# A minibinder against Holdemania nucleoside 2-deoxyribosyltransferase

Target sequence: MITVYLVGPLFTEADQVQRRKEGEQLRRELSKRDIDVQIVNPIDLPLNEGGASTPAAIFEADYHFQCEATHVFLDLANEDTGSHMALGILLEKKLSGKPIQLYPVYSDSRIGRNQASGLDCPIGYNAFVIGGLKANGIQTYSSFDQACDQFLKDLEG

Starting binder, 75 residues: GPRELVKEVLEERGQGENLEVFNKAYDRFLKDNKGLSKSDLRSKGYNYVLNFLFLYSGEPDKELIEKRVRKVFYN

This is the structural model for those sequences.
């Protein structure tokens, strides 16, 4: 079973718009190809529907989806510590030999426009994060569109 | 269905006050997702209900909750 999980910031309106766009794009592209996969998009979940949940319950809920995922898109926003913790958990899953494909995105458009930067050395990112991806041979992307294109190619063969 | 399952789980865990919260939220979820294909609505509904119970039921056995929710949406 293929389970796609979307990781990224969720708190600003712009972040929520991006997560919805990502989910809608995936459903469209998979429908065109008649591929039935489960998509877990946090924006589709009851995040703010009532009383506060506990931090432990939030972790356990997210961890469950991270454990089930076979393919993960990560919008790596430097200020979102939760997404970077998720990356660490998912890297360990990959290192432990469990089947998982990661599609990390350095979405800040200034990375591509800064000649001292680029996807190989994204200025502003912690070296341990960059190194974790590079040392494990994980391709990074400058946009969700590029990551999604590669994901669809990987499914096709 | 999904509302009956959520009521059952919440009551088992003494979280019955969260049932009204769920029902209002689920009404909005269904309205916001009107027009999706049957398959897409089923998948989103499964994840929505599962996550609600993870966050608000207090049930420690996540595997049990997953099995119960999966049965409602895929059986």
């Amino acid at each position: 079973m293929i389970t796609v999980y979307l990781v990224g910031p969720l708190f600003t309106e712009a972040d929520q718009v991006q997560r919805r766009k990502e989910g809608e794009q995936l459903r469209r592209e998979l429908s065109k190809r008649d591929i039935d996969v489960q998509i877990v998009n946090p924006i589709d979940l009851p995040l703010n529907e009532g009383g506060a949940s506990t931090p432990a319950a939030i972790f356990e809920a997210d961890y469950h989806f991270q454990c089930e995922a076979t393919h993960v898109f990560l919008d790596l926003a430097n200020e979102d510590t939760g997404s970077h913790m998720a990356l660490g958990i998912l890297l360990e899953k990959k290192l432990s030999g469990k089947p998982i494909q990661l599609y990390p995105v350095y979405s800040d458009s200034r990375i591509g426009r800064n000649q001292a930067s680029g996807l190989d050395c994204p200025i502003g990112y912690n070296a341990f994060v960059i190194g974790g991806l590079k040392a494990n041979g994980i391709q990074t992307y400058s946009s969700f569109d590029q990551a999604c294109d590669q994901f669809l190619k990987d499914l096709e063969g | 269905g999904p509302r009956e399952l959520v009521k059952e789980v919440l009551e088992e865990r003494g979280q019955g006050e969260n049932l009204e919260v769920f029902n209002k939220a689920y009404d909005r979820f269904l309205k916001d997702n009107k027009g999706l294909s049957k398959s897409d609505l089923r998948s989103k509904g499964y994840n929505y209900v599962l996550n609600f119970l993870f966050l608000y039921s207090g049930e420690p056995d996540k595997e049990l909750i997953e099995k119960r929710v999966r049965k409602v949406f895929y059986n």

The site on this enzyme has a hydrophobic middle formed by target V40, L45, P46, A61 and F65. Charged target residues flank it, with R27 and D44 on one side and E68, near H64, on the other. The binder lays helix 3 across this surface, while helices 2 and 4 reach its margins.

All structures and outcomes here are computed, with a model judging predicted interfaces, and none is measured. Each candidate adds mutations to the template, the best binder so far.

## Helix 3 across the site

The first candidate combines K44Y and F54Q. Binder K44 forms a salt bridge with target D44 and lies against the like-charged R27, while binder F54 rests on target A61 and H64. The candidate scores far below the template, and the model cannot place it reliably. Losing a charge pair and an aromatic contact together is a plausible cause, but their shares cannot be separated.

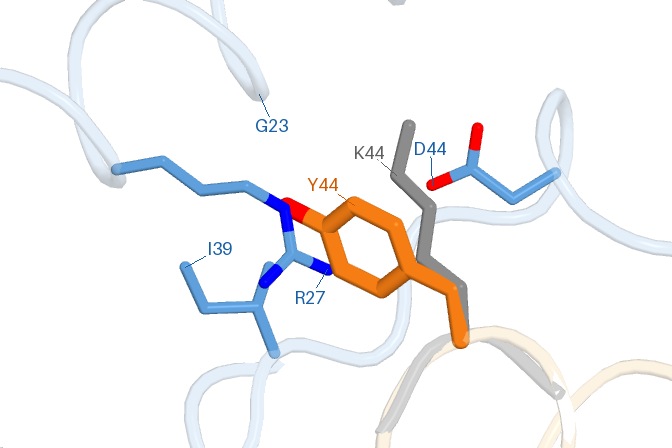
K44Y laid onto the earlier design's pose, with the old side chain gray, the new one orange and target residues, including R27, I39 and D44, blue. Dashes in these pictures mark polar contacts in a single prediction; some don't hold up in repeat predictions, and the text doesn't count them.

A25M, F29D and N51L come next. Binder A25 touches target E49, binder F29 grazes target D44, and binder N51 sits on target L45, P46 and F65. This set also lands far below the template, with no dependable pose. Leucine seems compatible with those hydrophobic neighbours, so the charge replacing F29 on helix 2 may be at fault, though there are no contacts to confirm it.

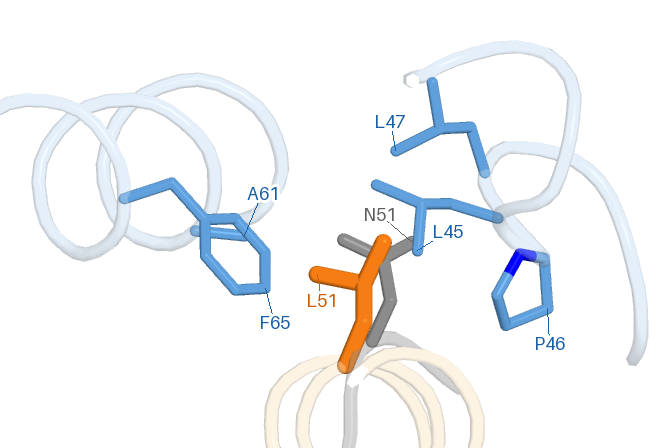
N51L beside target L45, P46, A61 and F65.

D40S and N47L replace two polar residues. Binder D40 forms a salt bridge with target R27, and binder N47 hydrogen-bonds to target Q38 and the backbone of I39. The pair scores above the template, and both mutations are carried forward. S40 only brushes target R27, while the new leucine settles against target Q38, V40 and F65. Covering that largely nonpolar patch probably outweighs the lost polar bonds, although neither mutation is tested alone.

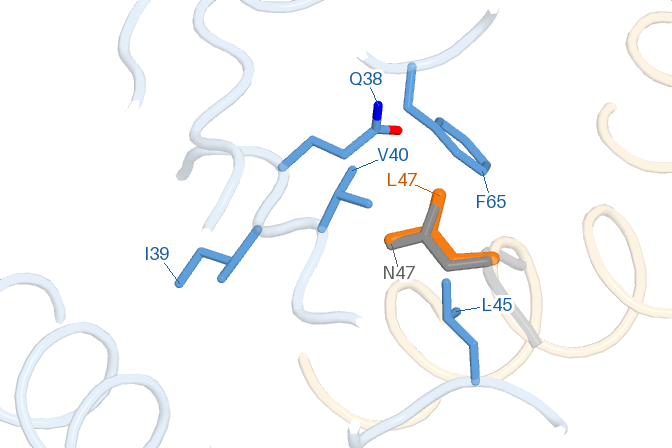
N47L among target Q38, I39, V40 and F65.

## Target D44 and the loop beyond it

One candidate pairs K44F with Y48F. Binder K44 still bridges to target D44, and binder Y48 lies over target L45 and P46. The result falls far below the template and yields no trustworthy complex. Phenylalanine keeps the ring at 48 but cannot supply the charge at 44, which makes the missing salt bridge the likelier problem.

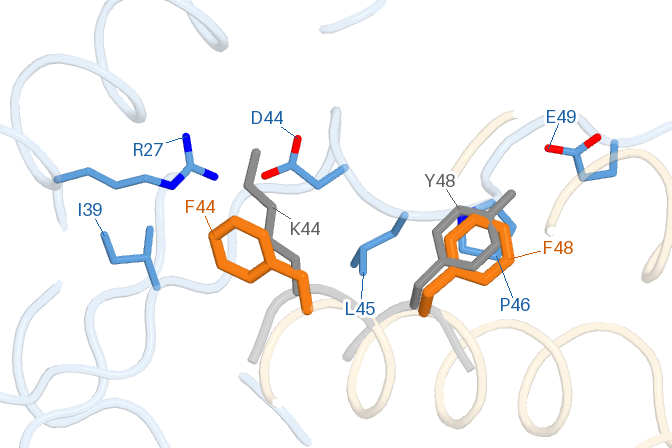
Y48F and K44F near target R27, D44, L45 and P46.

K44Y, Y48R and Y56H change the same two positions along with binder Y56, which hydrogen-bonds to the backbone of target E49 and lies along target G51, A52 and S53. Again the score is far below the template's, and the binder's placement is uncertain. The mutations remove the partner of target D44, put a charge by a hydrophobic patch and shorten a loop contact, any of which could matter.

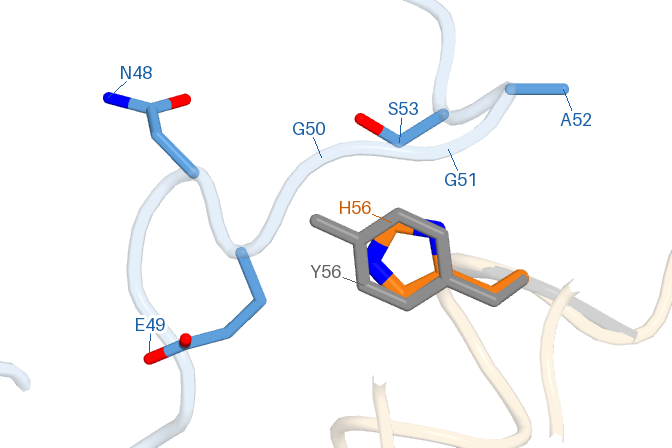
Y56H laid onto the earlier design's pose, beside target E49, G51, A52 and S53.

## Target V40 and the helix bearing H64

L47E and F54V alter two neighbours of target F65. Binder L47 also touches target Q38 and V40, and binder F54 also covers target A61 and H64. This candidate comes in far below the template, without a reliable pose. Burying a carboxylate is costly, and valine has much less reach than phenylalanine, so both may suit this surface poorly.

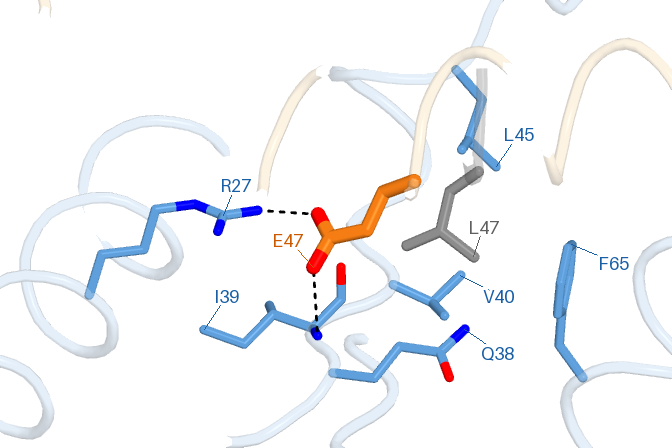
L47E with target Q38, V40, L45 and F65.

Another candidate carries Y48V, F54M and E66H. The binder's Y48 ring covers target L45 and P46, and its F54 ring covers target A61, H64 and F65. Binder E66, on helix 4, hydrogen-bonds to target H64 near the like-charged E68. Together the mutations score far below the template. No convincing pose emerges, perhaps because two broad aromatic contacts disappear at once.

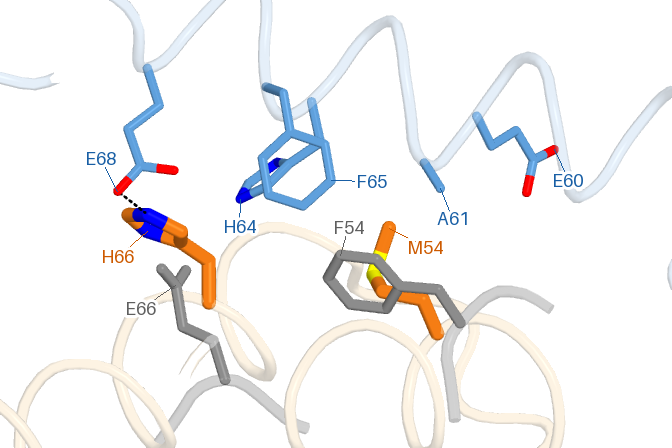
F54M and E66H facing target A61, H64, F65 and E68.

L47N restores asparagine where leucine meets target Q38, V40 and F65, and E66K reverses the charge beside target H64 and E68. The candidate scores below the template. K66 makes a salt bridge with target E68, but N47 only skims its neighbours, and binder L50 and F54 both lose target F65. The new charge pair apparently cannot make up for looser hydrophobic packing.

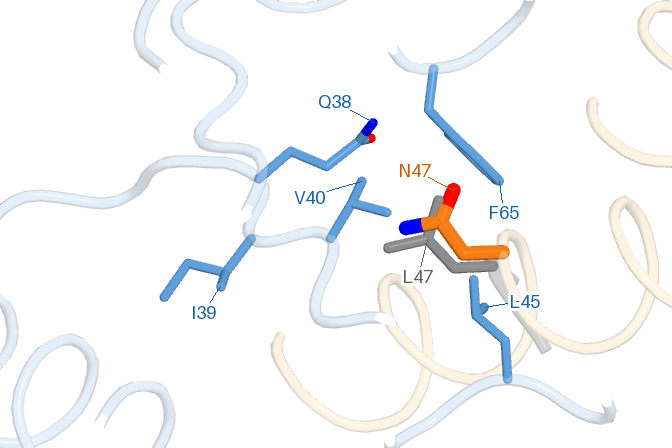
L47N next to target Q38, I39, V40 and F65.

## Around target L45 and P46

R28Q and N51Y arrive together. Binder R28 forms a salt bridge with target E49, and binder N51 touches target L45 and P46. Scoring above the template, this candidate takes its place. Q28 has no lasting target contact, whereas Y51 spreads over target L45, P46, L47, A61 and F65 and hydrogen-bonds to target D62. The tyrosine probably drives the gain, with a ring for the hydrophobic surface and a hydroxyl for the carboxylate, but its effect is not isolated.

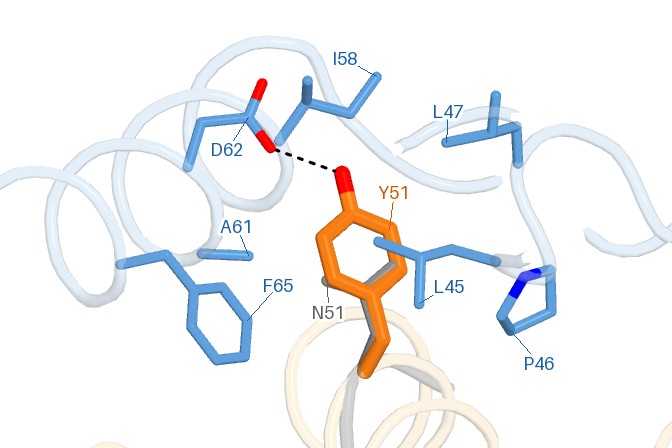
N51Y among target L45, P46, A61, D62 and F65.

Of L19I, Y48F and L64K, only Y48F changes a residue in steady contact, the ring over target L45 and P46. The candidate scores about level with the template, which stays. F48 keeps target P46 but not L45, and hydrogen bonds appear from binder S43 to target R27 and from binder Y56 to the backbone of target E49. The hydroxyl at 48 seems dispensable in this setting.

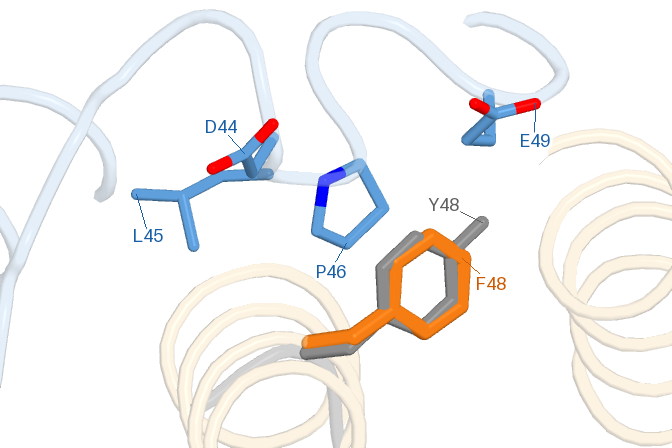
Y48F beside target D44, L45, P46 and E49.

## From target R27 across F65 to E68

K44F and L47Q replace the lysine paired with target D44 and the leucine on target Q38, V40 and F65. The score drops below the template's. F44 makes only glancing contact with target R27 and I39, while Q47 keeps target V40 and F65 and hydrogen-bonds to the I39 backbone. The lost salt bridge may explain the drop, along with binder F54 slipping off target F65.

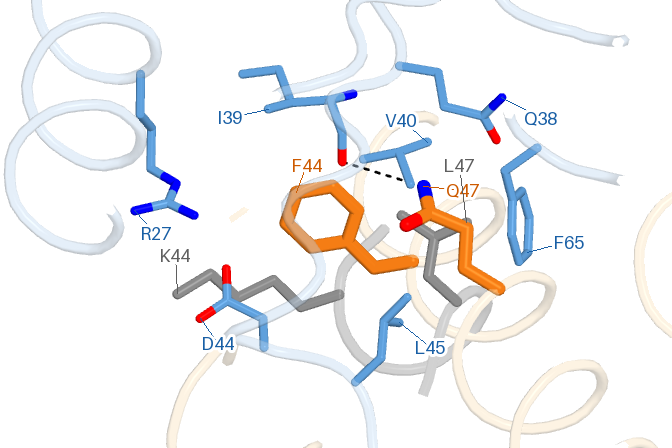
L47Q and K44F near target R27, I39, V40, D44 and F65.

A25L, S40P and L50F follow. Binder A25 touches target E49, binder S40 brushes target R27, and binder L50 rests on target F65. The trio scores far below the template. P40 now meets target R27 and F50 reaches target H64 as well as F65, but L25 has no steady partner and binder F54 loses both H64 and F65. Proline may distort helix 3, and the added ring may crowd out F54.

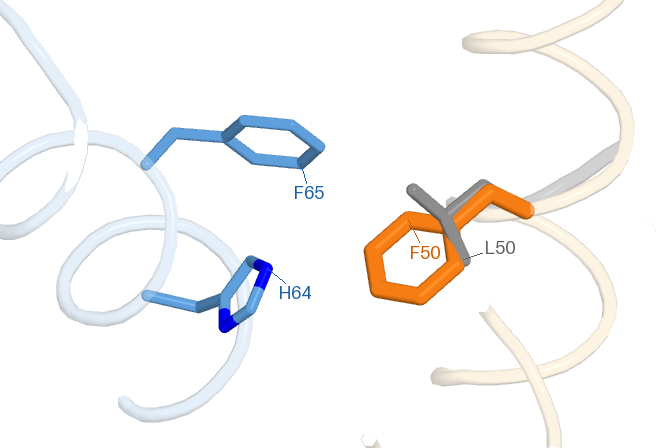
L50F against target H64 and F65.

The next candidate has L50R, F54Y and P60G. Binder L50 lies on target F65, binder F54 covers target A61, H64 and F65, and binder P60 sits in a loop without steady target contact. It scores above the template, and all three mutations are kept. R50 holds on to target F65 and adds a salt bridge with E68, Y54 retains the old ring's partners, and G60 stays clear of the target. Arginine plausibly suits this boundary, laying its aliphatic stem on a ring and its charged tip by an acid, though the other mutations may contribute.

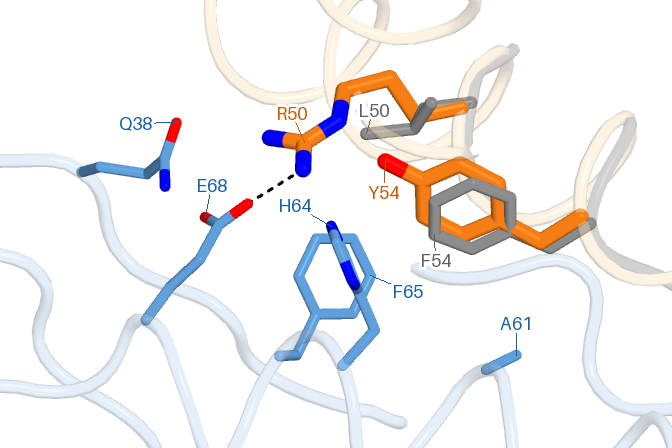
F54Y and L50R with target A61, H64, F65 and E68.

S40D and Y54F return two starting residues, accompanied by Y51S. Binder S40 grazes target R27, binder Y54 covers target A61, H64 and F65, and binder Y51 spans the middle of the site and bonds to target D62. The outcome is far below the template. D40 regains its salt bridge with target R27, but S51 touches only target P46 and F54 only target H64. Since both restored residues served in earlier templates, shrinking position 51 is the likeliest cause.

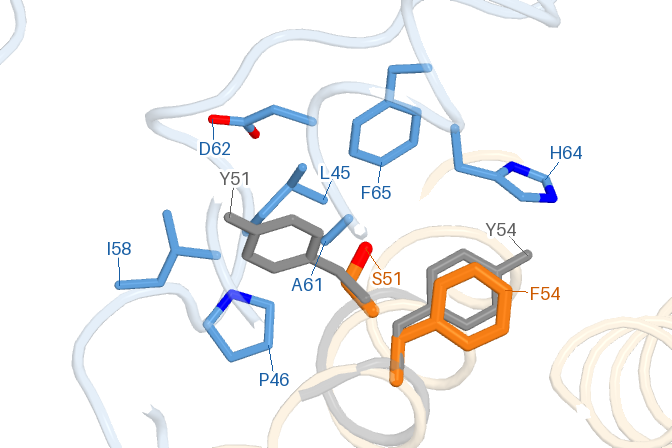
Y51S and Y54F among target P46, A61, D62, H64 and F65.

S40A, R50H and E63Q act at the margins. Binder S40 and E63 lightly touch target R27 and H64 respectively, and binder R50 engages target F65 and E68. This combination scores far below the template. A40 rests on target R27, Q63 has no steady contact, and H50 keeps target F65 without bridging to E68. Histidine is shorter than arginine and mostly uncharged, which may account for the loss, and binder Y54 also comes away from target F65.

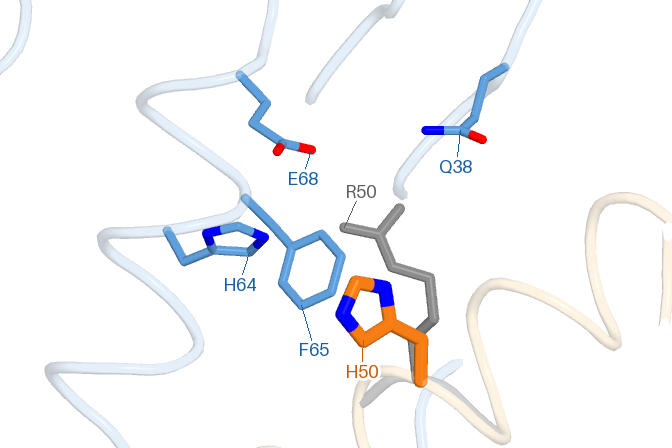
R50H near target Q38, H64, F65 and E68.

Y46Q, Y51V and L55H all lie on helix 3. Binder Y46 skims target Q38, binder Y51 fills the middle of the site up to target D62, and binder L55 sits on target A57 and I58. The candidate ends up far below the template. Q46 gains a hydrogen bond to target Q38, but V51 reaches neither target A61 nor D62, and H55 trades target I58 for target L47. A smaller residue at 51 and a more polar one at 55 probably leave the hydrophobic surface poorly covered.

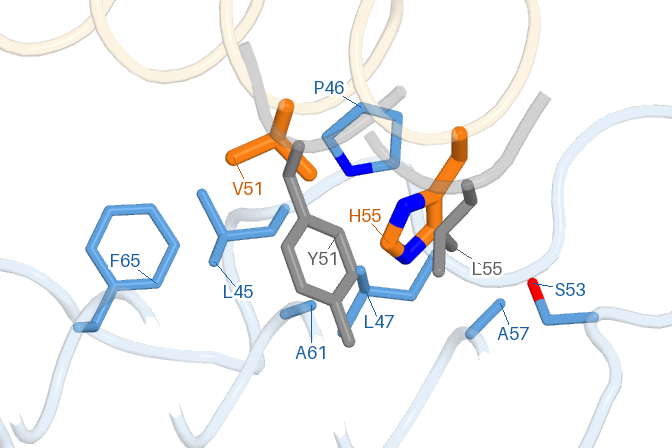
Y51V and L55H with target L45, P46, L47, A57 and F65.

## The whole interface

The best design carries R28Q, D40S, N47L, L50R, N51Y, F54Y and P60G. It scores far above the starting binder, and its interface is predicted with confidence.

Final sequence: GPRELVKEVLEERGQGENLEVFNKAYDQFLKDNKGLSKSSLRSKGYLYVRYFLYLYSGEGDKELIEKRVRKVFYN

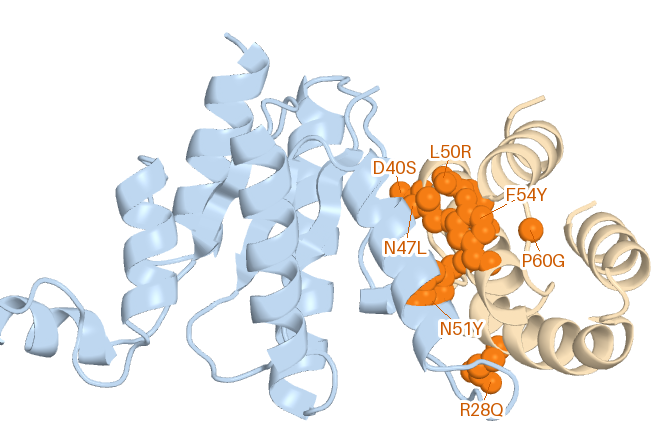
The final complex, with the target pale blue, the binder pale orange and the side chains that differ from the start as orange spheres.

The predictions favor a helix that surrounds target F65 with large side chains. On the binder, that means leucine at 47 against target V40, tyrosine at 51 reaching from target L45 and P46 to D62, and an aromatic ring at 54 over target A61 and H64. Binder rings at 48 and 52 cover target P46, with tyrosine or phenylalanine apparently acceptable at 48. Binder L55 extends the hydrophobic contact to target A57 and I58, while binder Y56 meets target A52 and binder K62 lies on target E60 and H64.

At the edges, the model prefers long, positively charged side chains: lysine at 44 for target D44 and arginine at 50 for target E68. The changes to avoid, each inferred from combined mutations, are aromatics at 44 or 50, polar or acidic residues at 47, small residues at 51, loss of the ring at 48 or 54, and proline at 40. In these predictions, an added salt bridge or hydrogen bond does not compensate for thinner packing in the middle of the site.